# Substitutions in a minibinder against a VapC9 PIN-like protein

The target was an archaeal VapC9 PIN-like domain-containing protein.

Target sequence: MGPSRADPMVSVLVDACGWVSLIDAGLNLDISLNEVVGMADLKITAGVKGELDALSETRGGLLLDLLYSRSEVIDSEHGHTDDALLALATQNRWPVLTVDRVLKKRLVESGCSYIEVTSGPSLRMVEA

Starting minibinder: QDRFRRQYLRERRRFPRRMRRRFRRYYRKFERYVEEEGMPPRQQEALFDQLLSTLLELFRRRNNQ

This is the structural model for those sequences.
């Protein structure tokens, strides 16, 4: 029996630092996310564009192209990226792919899950 | 280096002309990124696979629209 067509996709908010860490670790986004959440659809905020644009022209440009082309951009009234990610995660119960210690702490305090890059390398889901 | 260029030239045949321009742009960025970051070979392969997977998904979405 193959994968069920009824299995829901899990929406995942992607933080810029999480994306960079995943790529630098040599992981494939689709394969690694499937191992921890199954089928995923990707959500980003407008702030992630600015963070990736601030990297070098080559590094930021490629990483942005690869992520942006596959993600739904979700508008947020928050100017700061972390505030926007936290609000969206809290409102929708979406896990956040991030390696930022401060954001991870805020997510846990708000009862939200996050996905992090581990030394394996692999992804690890930390559930609320 | 020559292996990725040969693979890129082979794989781009699978795409229409408009997407070949996008593939070339991503591939040129890939070469510069790999050079600037000093990536180990396994990580280079993973990044190229991610690039190719992204383009194949974009192609499939266009064909379904």
């Amino acid at each position: 029996m193959g994968p069920s067509r009824a299995d829901p996709m899990v929406s995942v908010l992607v933080d810029a630092c999480g994306w960079v860490s995943l790529i630098d670790a040599g992981l494939n986004l689709d394969i690694s996310l499937n191992e921890v959440v199954g089928m995923a659809d990707l959500k980003i905020t407008a702030g992630v564009k600015g963070e990736l644009d601030a990297l070098s022209e080559t590094r930021g440009g490629l990483l942005l192209d690869l992520l942006y082309s596959r993600s739904e951009v979700i508008d947020s009234e928050h100017g700061h990226t972390d505030d926007a990610l936290l609000a969206l995660a809290t409102q929708n119960r979406w896990p956040v792919l991030t390696v930022d210690r401060v954001l991870k702490k805020r997510l846990v305090e708000s009862g939200c899950s996050y996905i992090e890059v581990t030394s394996g390398p692999s992804l690890r889901m930390v559930e609320a | 280096q020559d292996r990725f260029r040969r693979q890129y030239l082979r794989e781009r045949r699978r795409f229409p002309r408009r997407m070949r321009r996008r593939f070339r742009r991503y591939y040129r960025k890939f070469e510069r990124y790999v050079e600037e970051e000093g990536m180990p070979p396994r990580q280079q392969e993973a990044l190229f696979d991610q690039l190719l997977s992204t383009l194949l998904e974009l192609f499939r979405r266009r064909n379904n629209q």

All structures and outcomes here were computed predictions, and none was confirmed by experiment.

## D2→R and V34→S

The first candidate combined D2→R with V34→S, and predicted affinity fell. Neither position, in the binder's first and second helices respectively, held a stable contact with the target before or after. The binder nevertheless shifted, and among several rearranged contacts its R25 lost a salt bridge to target D65. The effect was presumably indirect and could not be assigned to either substitution.

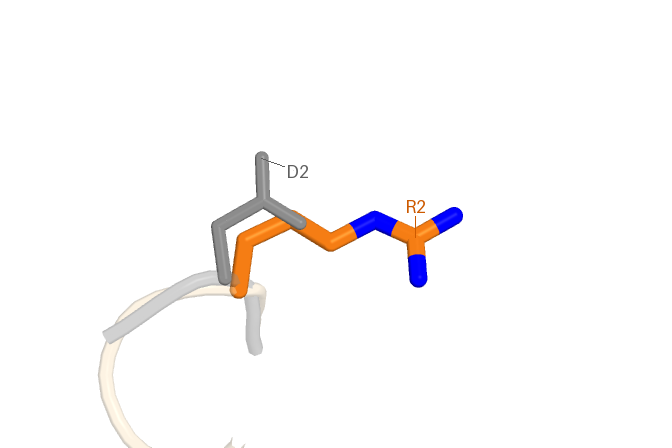
D2→R, with the old side chain in gray and the new in orange; target residues, blue in close-ups, were too distant to draw here. Dashes in these pictures mark polar contacts in a single prediction; the discussion ignores those that don't recur across predictions.

## Y26→F

With Y26→F in the second helix, predicted affinity was far lower than for the starting design. Phenylalanine lacks tyrosine's hydroxyl, but its ring still rested against target D65 and L66. Two polar links disappeared elsewhere: the salt bridge from binder R25 to target D65, and the hydrogen bond from binder E36 to target T58. In this sequence, those losses may have mattered more than the ring's own fit.

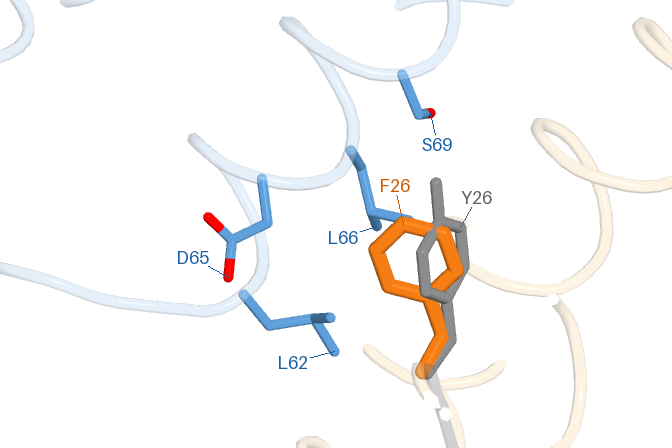
Y26→F beside target L62, D65, L66 and S69.

## R25→K

R25→K, also in the second helix, made the candidate less likely to bind than the starting design, by the model. Arginine had formed a salt bridge with target D65, whereas lysine found no lasting partner. Both are positive, so arginine's longer reach and broader charged tip probably made the difference.

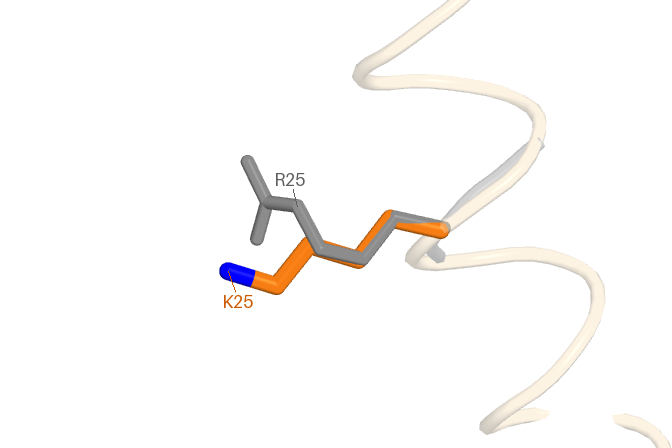
R25→K, with no target residue near enough to show.

## L51→A and E57→P

Pairing L51→A with E57→P in the third helix sent predicted affinity far below that of the starting design. Binder L51 had lain against target L66, and E57 had grazed target R70; afterward, the model could not place the binder reliably. Alanine removes hydrophobic bulk and proline disrupts a helix's backbone hydrogen bonds, so either could have been responsible.

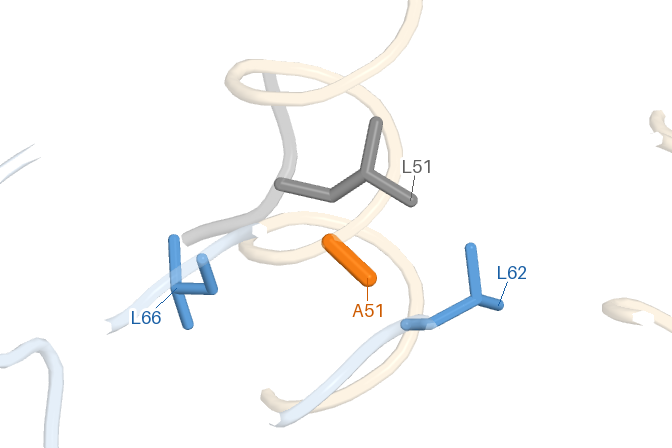
L51→A near target L62 and L66.

## E57→F

Predicted affinity rose when E57→F was made in the starting design. Where the third-helix glutamate had only brushed target R70, phenylalanine packed against it. An aromatic ring can lie along an arginine side chain, which apparently served better here than an opposite charge.

Binder T54 lost its contact with target R70, but binder R61 also ceased to sit near that positive residue, possibly easing repulsion. This candidate became the best design so far.

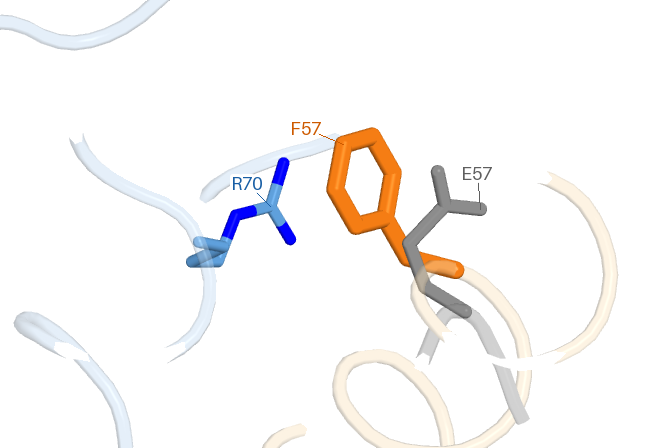
E57→F next to target R70.

## E36→R and L51→H

Adding E36→R and L51→H to the F57 design lowered predicted affinity sharply. Binder E36, in the second helix, had hydrogen-bonded to target T58, and L51 had touched target L66. No dependable arrangement of the complex emerged, so new contacts could not be read. A polar histidine may suit a leucine neighbor poorly, though this candidate alone could not separate that from the charge reversal.

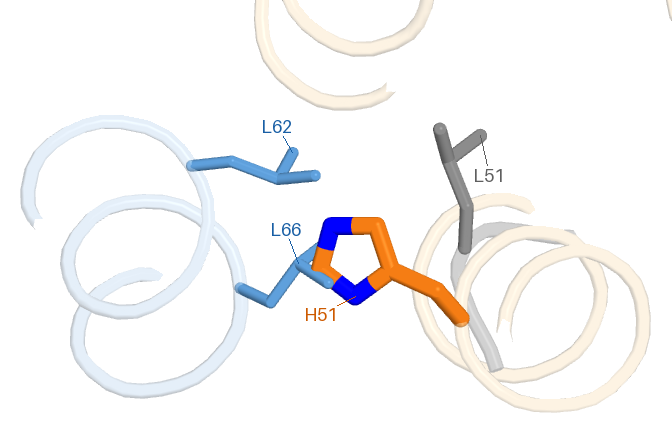
L51→H overlaid on the earlier complex, with target L62 and L66.

## Q43→R and S53→A

The candidate carrying Q43→R and S53→A had lower predicted affinity than the best design so far. Both third-helix positions gave up hydrogen bonds: Q43 to the backbone of target D24, and S53 to target N28. The new arginine made no persistent contact, while alanine sat against target D30. Packing gained elsewhere, including binder F57 and R61 against target M9, apparently did not make up for the polar losses.

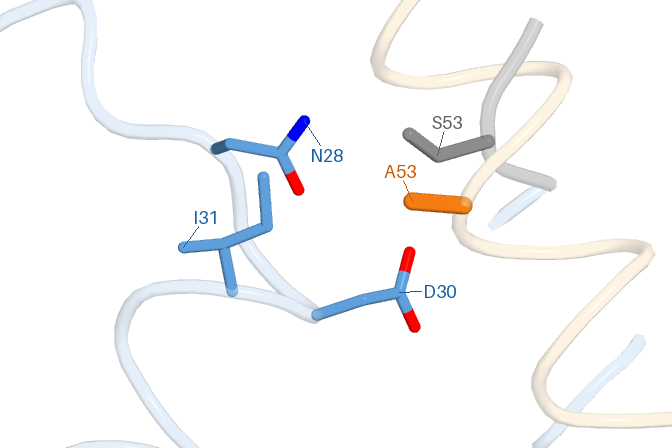
S53→A among target N28, D30 and I31.

## Y26→F and M39→F

Y26→F returned alongside M39→F, now in the F57 design, and predicted affinity rose. Binder position 26 lost a hydrogen bond to the backbone of target D65, but the ring kept its packing with target D65 and L66 and added S69. Binder F30 came against target L62 as binder L47 left it. Binder position 39, in a loop, had no regular target contact in either form.

Since Y26→F alone had been strongly unfavorable in the starting design, its effect seemed to depend on the surrounding sequence, or else F39 helped indirectly. The contacts did not settle which. Both substitutions were carried forward.

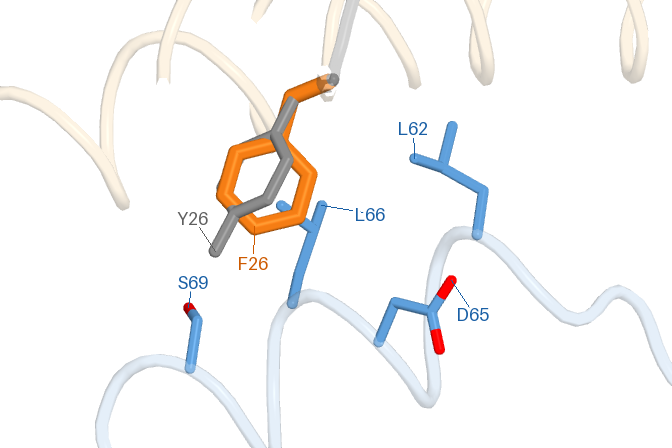
Y26→F with target L62, D65, L66 and S69 around it.

## L51→Y and R61→K

By the model, L51→Y with R61→K was far less likely to bind than the best design so far. In the third helix, L51 had lightly touched target L66 and R61 had leaned on target M9. After the substitutions, the binder's placement was uncertain. Tyrosine may have been too bulky, echoing the histidine at position 51, but a cost from the shorter lysine could not be excluded.

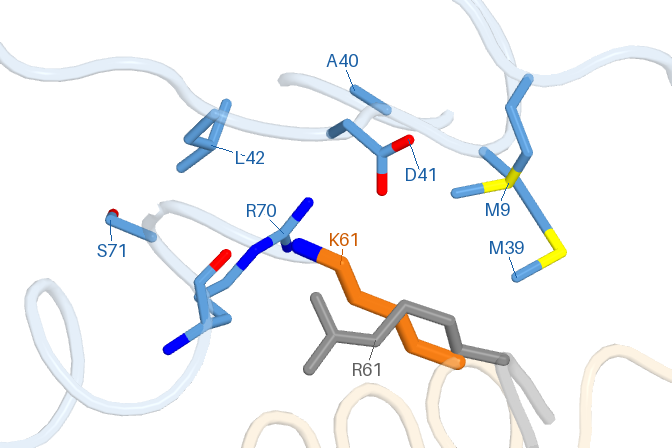
R61→K overlaid on the earlier complex, near target residues including M9, M39 and R70.

## F57→M and L58→E

F57→M and L58→E, neighbors in the third helix, together brought a steep fall in predicted affinity. Binder F57 had nestled among target M9, M39 and R70, with L58 against target S69 and R70. The candidate yielded no trustworthy bound structure. Losing a flat ring and charging a hydrophobic position plausibly undid this packing, despite the chance for glutamate to pair with target R70.

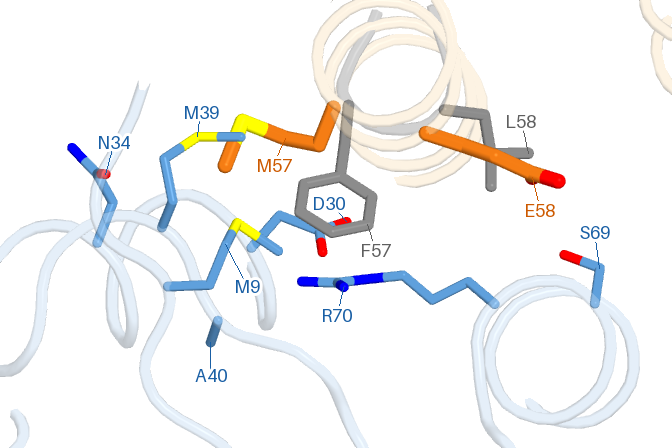
F57→M and L58→E facing target residues including M9, M39, S69 and R70.

## F26→I and S53→N

With F26→I and S53→N, predicted affinity was again far below the best design so far. Binder F26 had covered target D65, L66 and S69, while S53 had hydrogen-bonded to target N28 and D30. The model found no convincing way to seat this candidate. Branched isoleucine may not replace a ring's broad face, and asparagine may be too long for serine's site, but their effects were not separated.

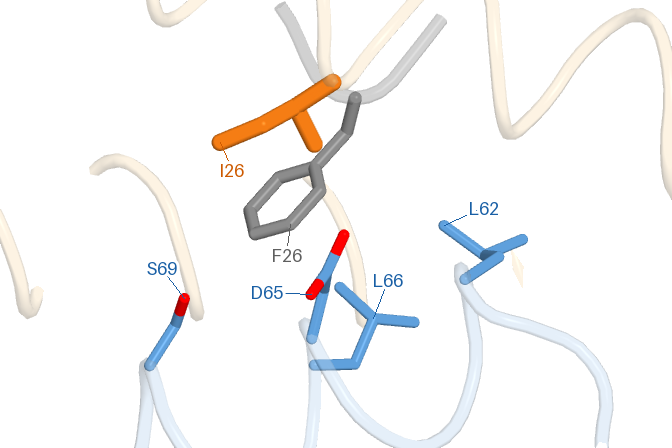
F26→I opposite target L62, D65, L66 and S69.

## R22→T and E45→I

Predicted affinity fell with R22→T in the second helix and E45→I in the third. Binder R22 had just reached target S69, and threonine lost that touch; position 45 engaged the target in neither design. So small a contact change explained little. Both new residues branch close to the backbone, which might have made the helices less stable.

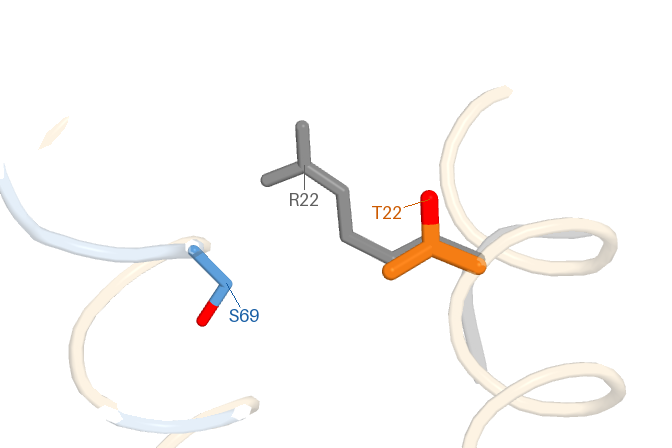
R22→T near target S69.

## E36→R

On its own, E36→R left predicted affinity essentially unchanged, and it was not kept. In the best design so far, binder E36 no longer had a consistent partner, and arginine merely skimmed G60 in a target loop. This tolerance pointed to L51→H as the likelier cause of the earlier drop, although the surrounding sequence had since changed.

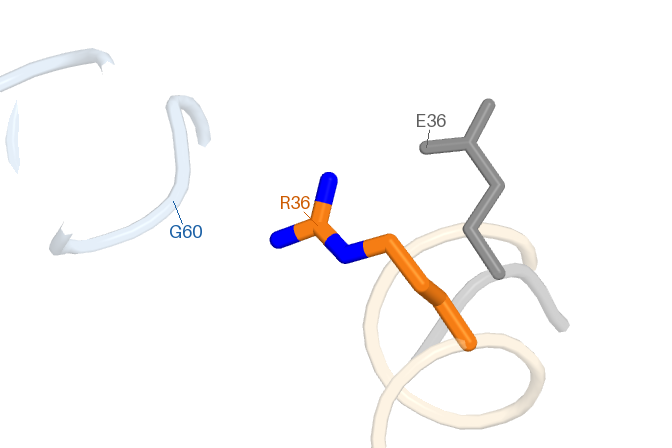
E36→R beside target G60.

## Q50→Y

Q50→Y in the third helix produced a large fall in predicted affinity. Glutamine had rested on target N28. Tyrosine reached target I23, L63 and L66 as well, and hydrogen-bonded to the backbone of target L29. Meanwhile, binder S53 lost its hydrogen bonds to target N28 and D30 and its packing against the latter. The larger ring seemed to gain its contacts at the expense of a more valuable polar attachment one turn away.

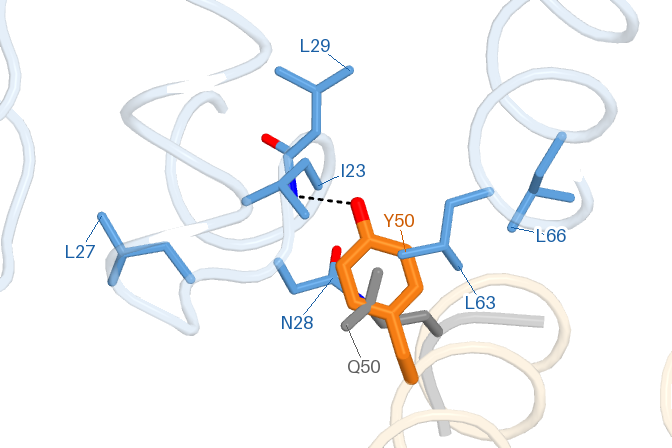
Q50→Y amid target I23, L27, N28, L29, L63 and L66.

## D49→S and L51→V

Combining D49→S and L51→V in the third helix made the candidate more likely to bind, by the model. Binder position 49 stayed in marginal contact with target N28. Valine settled against target L62, whereas leucine had only grazed target L66.

A compact hydrophobic side chain may fit best at position 51, consistent with the drops in candidates bearing alanine, histidine or tyrosine. Each had a second substitution, however, and removing the charge at position 49 could also have helped. Both substitutions joined the best design so far.

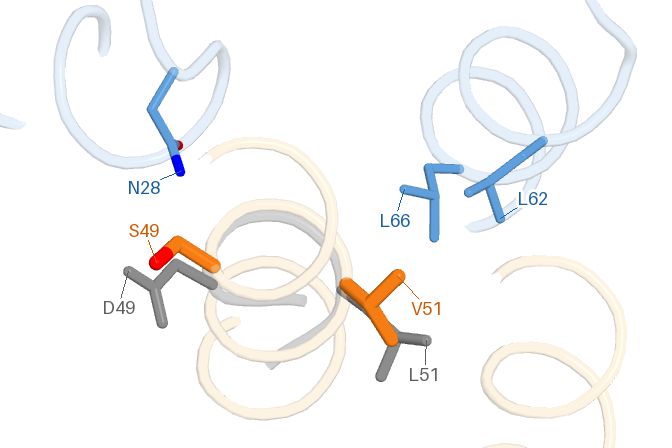
L51→V and D49→S with target N28, L62 and L66.

## Q50→N and L58→V

Shortening two third-helix side chains through Q50→N and L58→V lowered predicted affinity. Binder Q50 had by now been touching target N28, L63 and L66. Asparagine kept the first and hydrogen-bonded to the backbone of target L27 and L29, but no longer reached L63 or L66. Binder V58 gave up leucine's packing against target R70 and scarcely met S69.

The binder also shifted, separating its F26 from target S69 and its L47 from target L63. The lost packing probably outweighed the new hydrogen bonds.

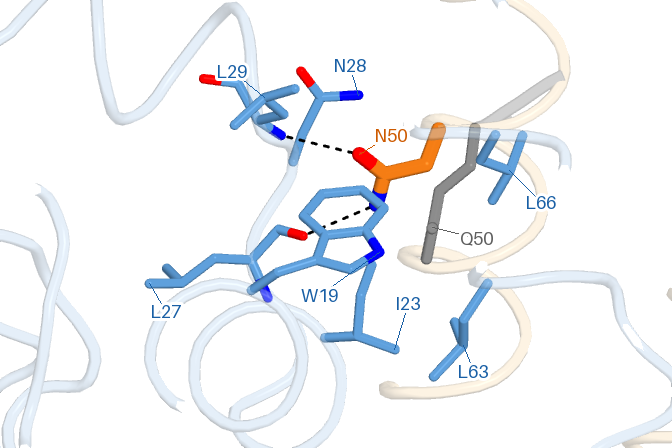
Q50→N surrounded by target residues including L27, N28, L29, L63 and L66.

## The resulting design and the target's preferences

The best design overall carried Y26→F, M39→F, D49→S, L51→V and E57→F. Its predicted affinity was far higher than that of the starting design, and its interface was modelled with confidence.

Final sequence: QDRFRRQYLRERRRFPRRMRRRFRRFYRKFERYVEEEGFPPRQQEALFSQVLSTLLFLFRRRNNQ

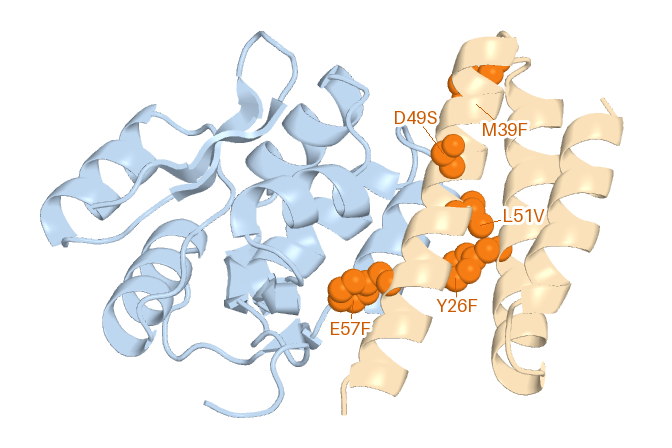
The final complex, with the target in pale blue, the binder in pale orange and the substituted side chains as orange spheres.

The predictions favored hydrophobic cover for the target helix bearing L62, L63 and L66, supplied by binder F26, Y33, L47 and a compact V51, together with the side chain of Q50. Beside that patch, binder K29 formed a salt bridge with target D65, and binder Y33 hydrogen-bonded to the backbone of target R59.

They also favored small hydroxyl side chains at binder positions 53 and 54, both bonding to target D30 and S53 also to target N28. Farther along, aromatic F57 met target M9, M39 and R70, supported by binder L58, R60 and R61.

The clearest thing to avoid, by the model, was tyrosine at binder position 50, where extra contacts came with the loss of S53's hydrogen bonds. Paired substitutions argued more tentatively against isoleucine at 26, asparagine at 50, alanine or polar rings at 51, replacing serine at 53, proline or methionine at 57, and a shorter or acidic side chain at 58.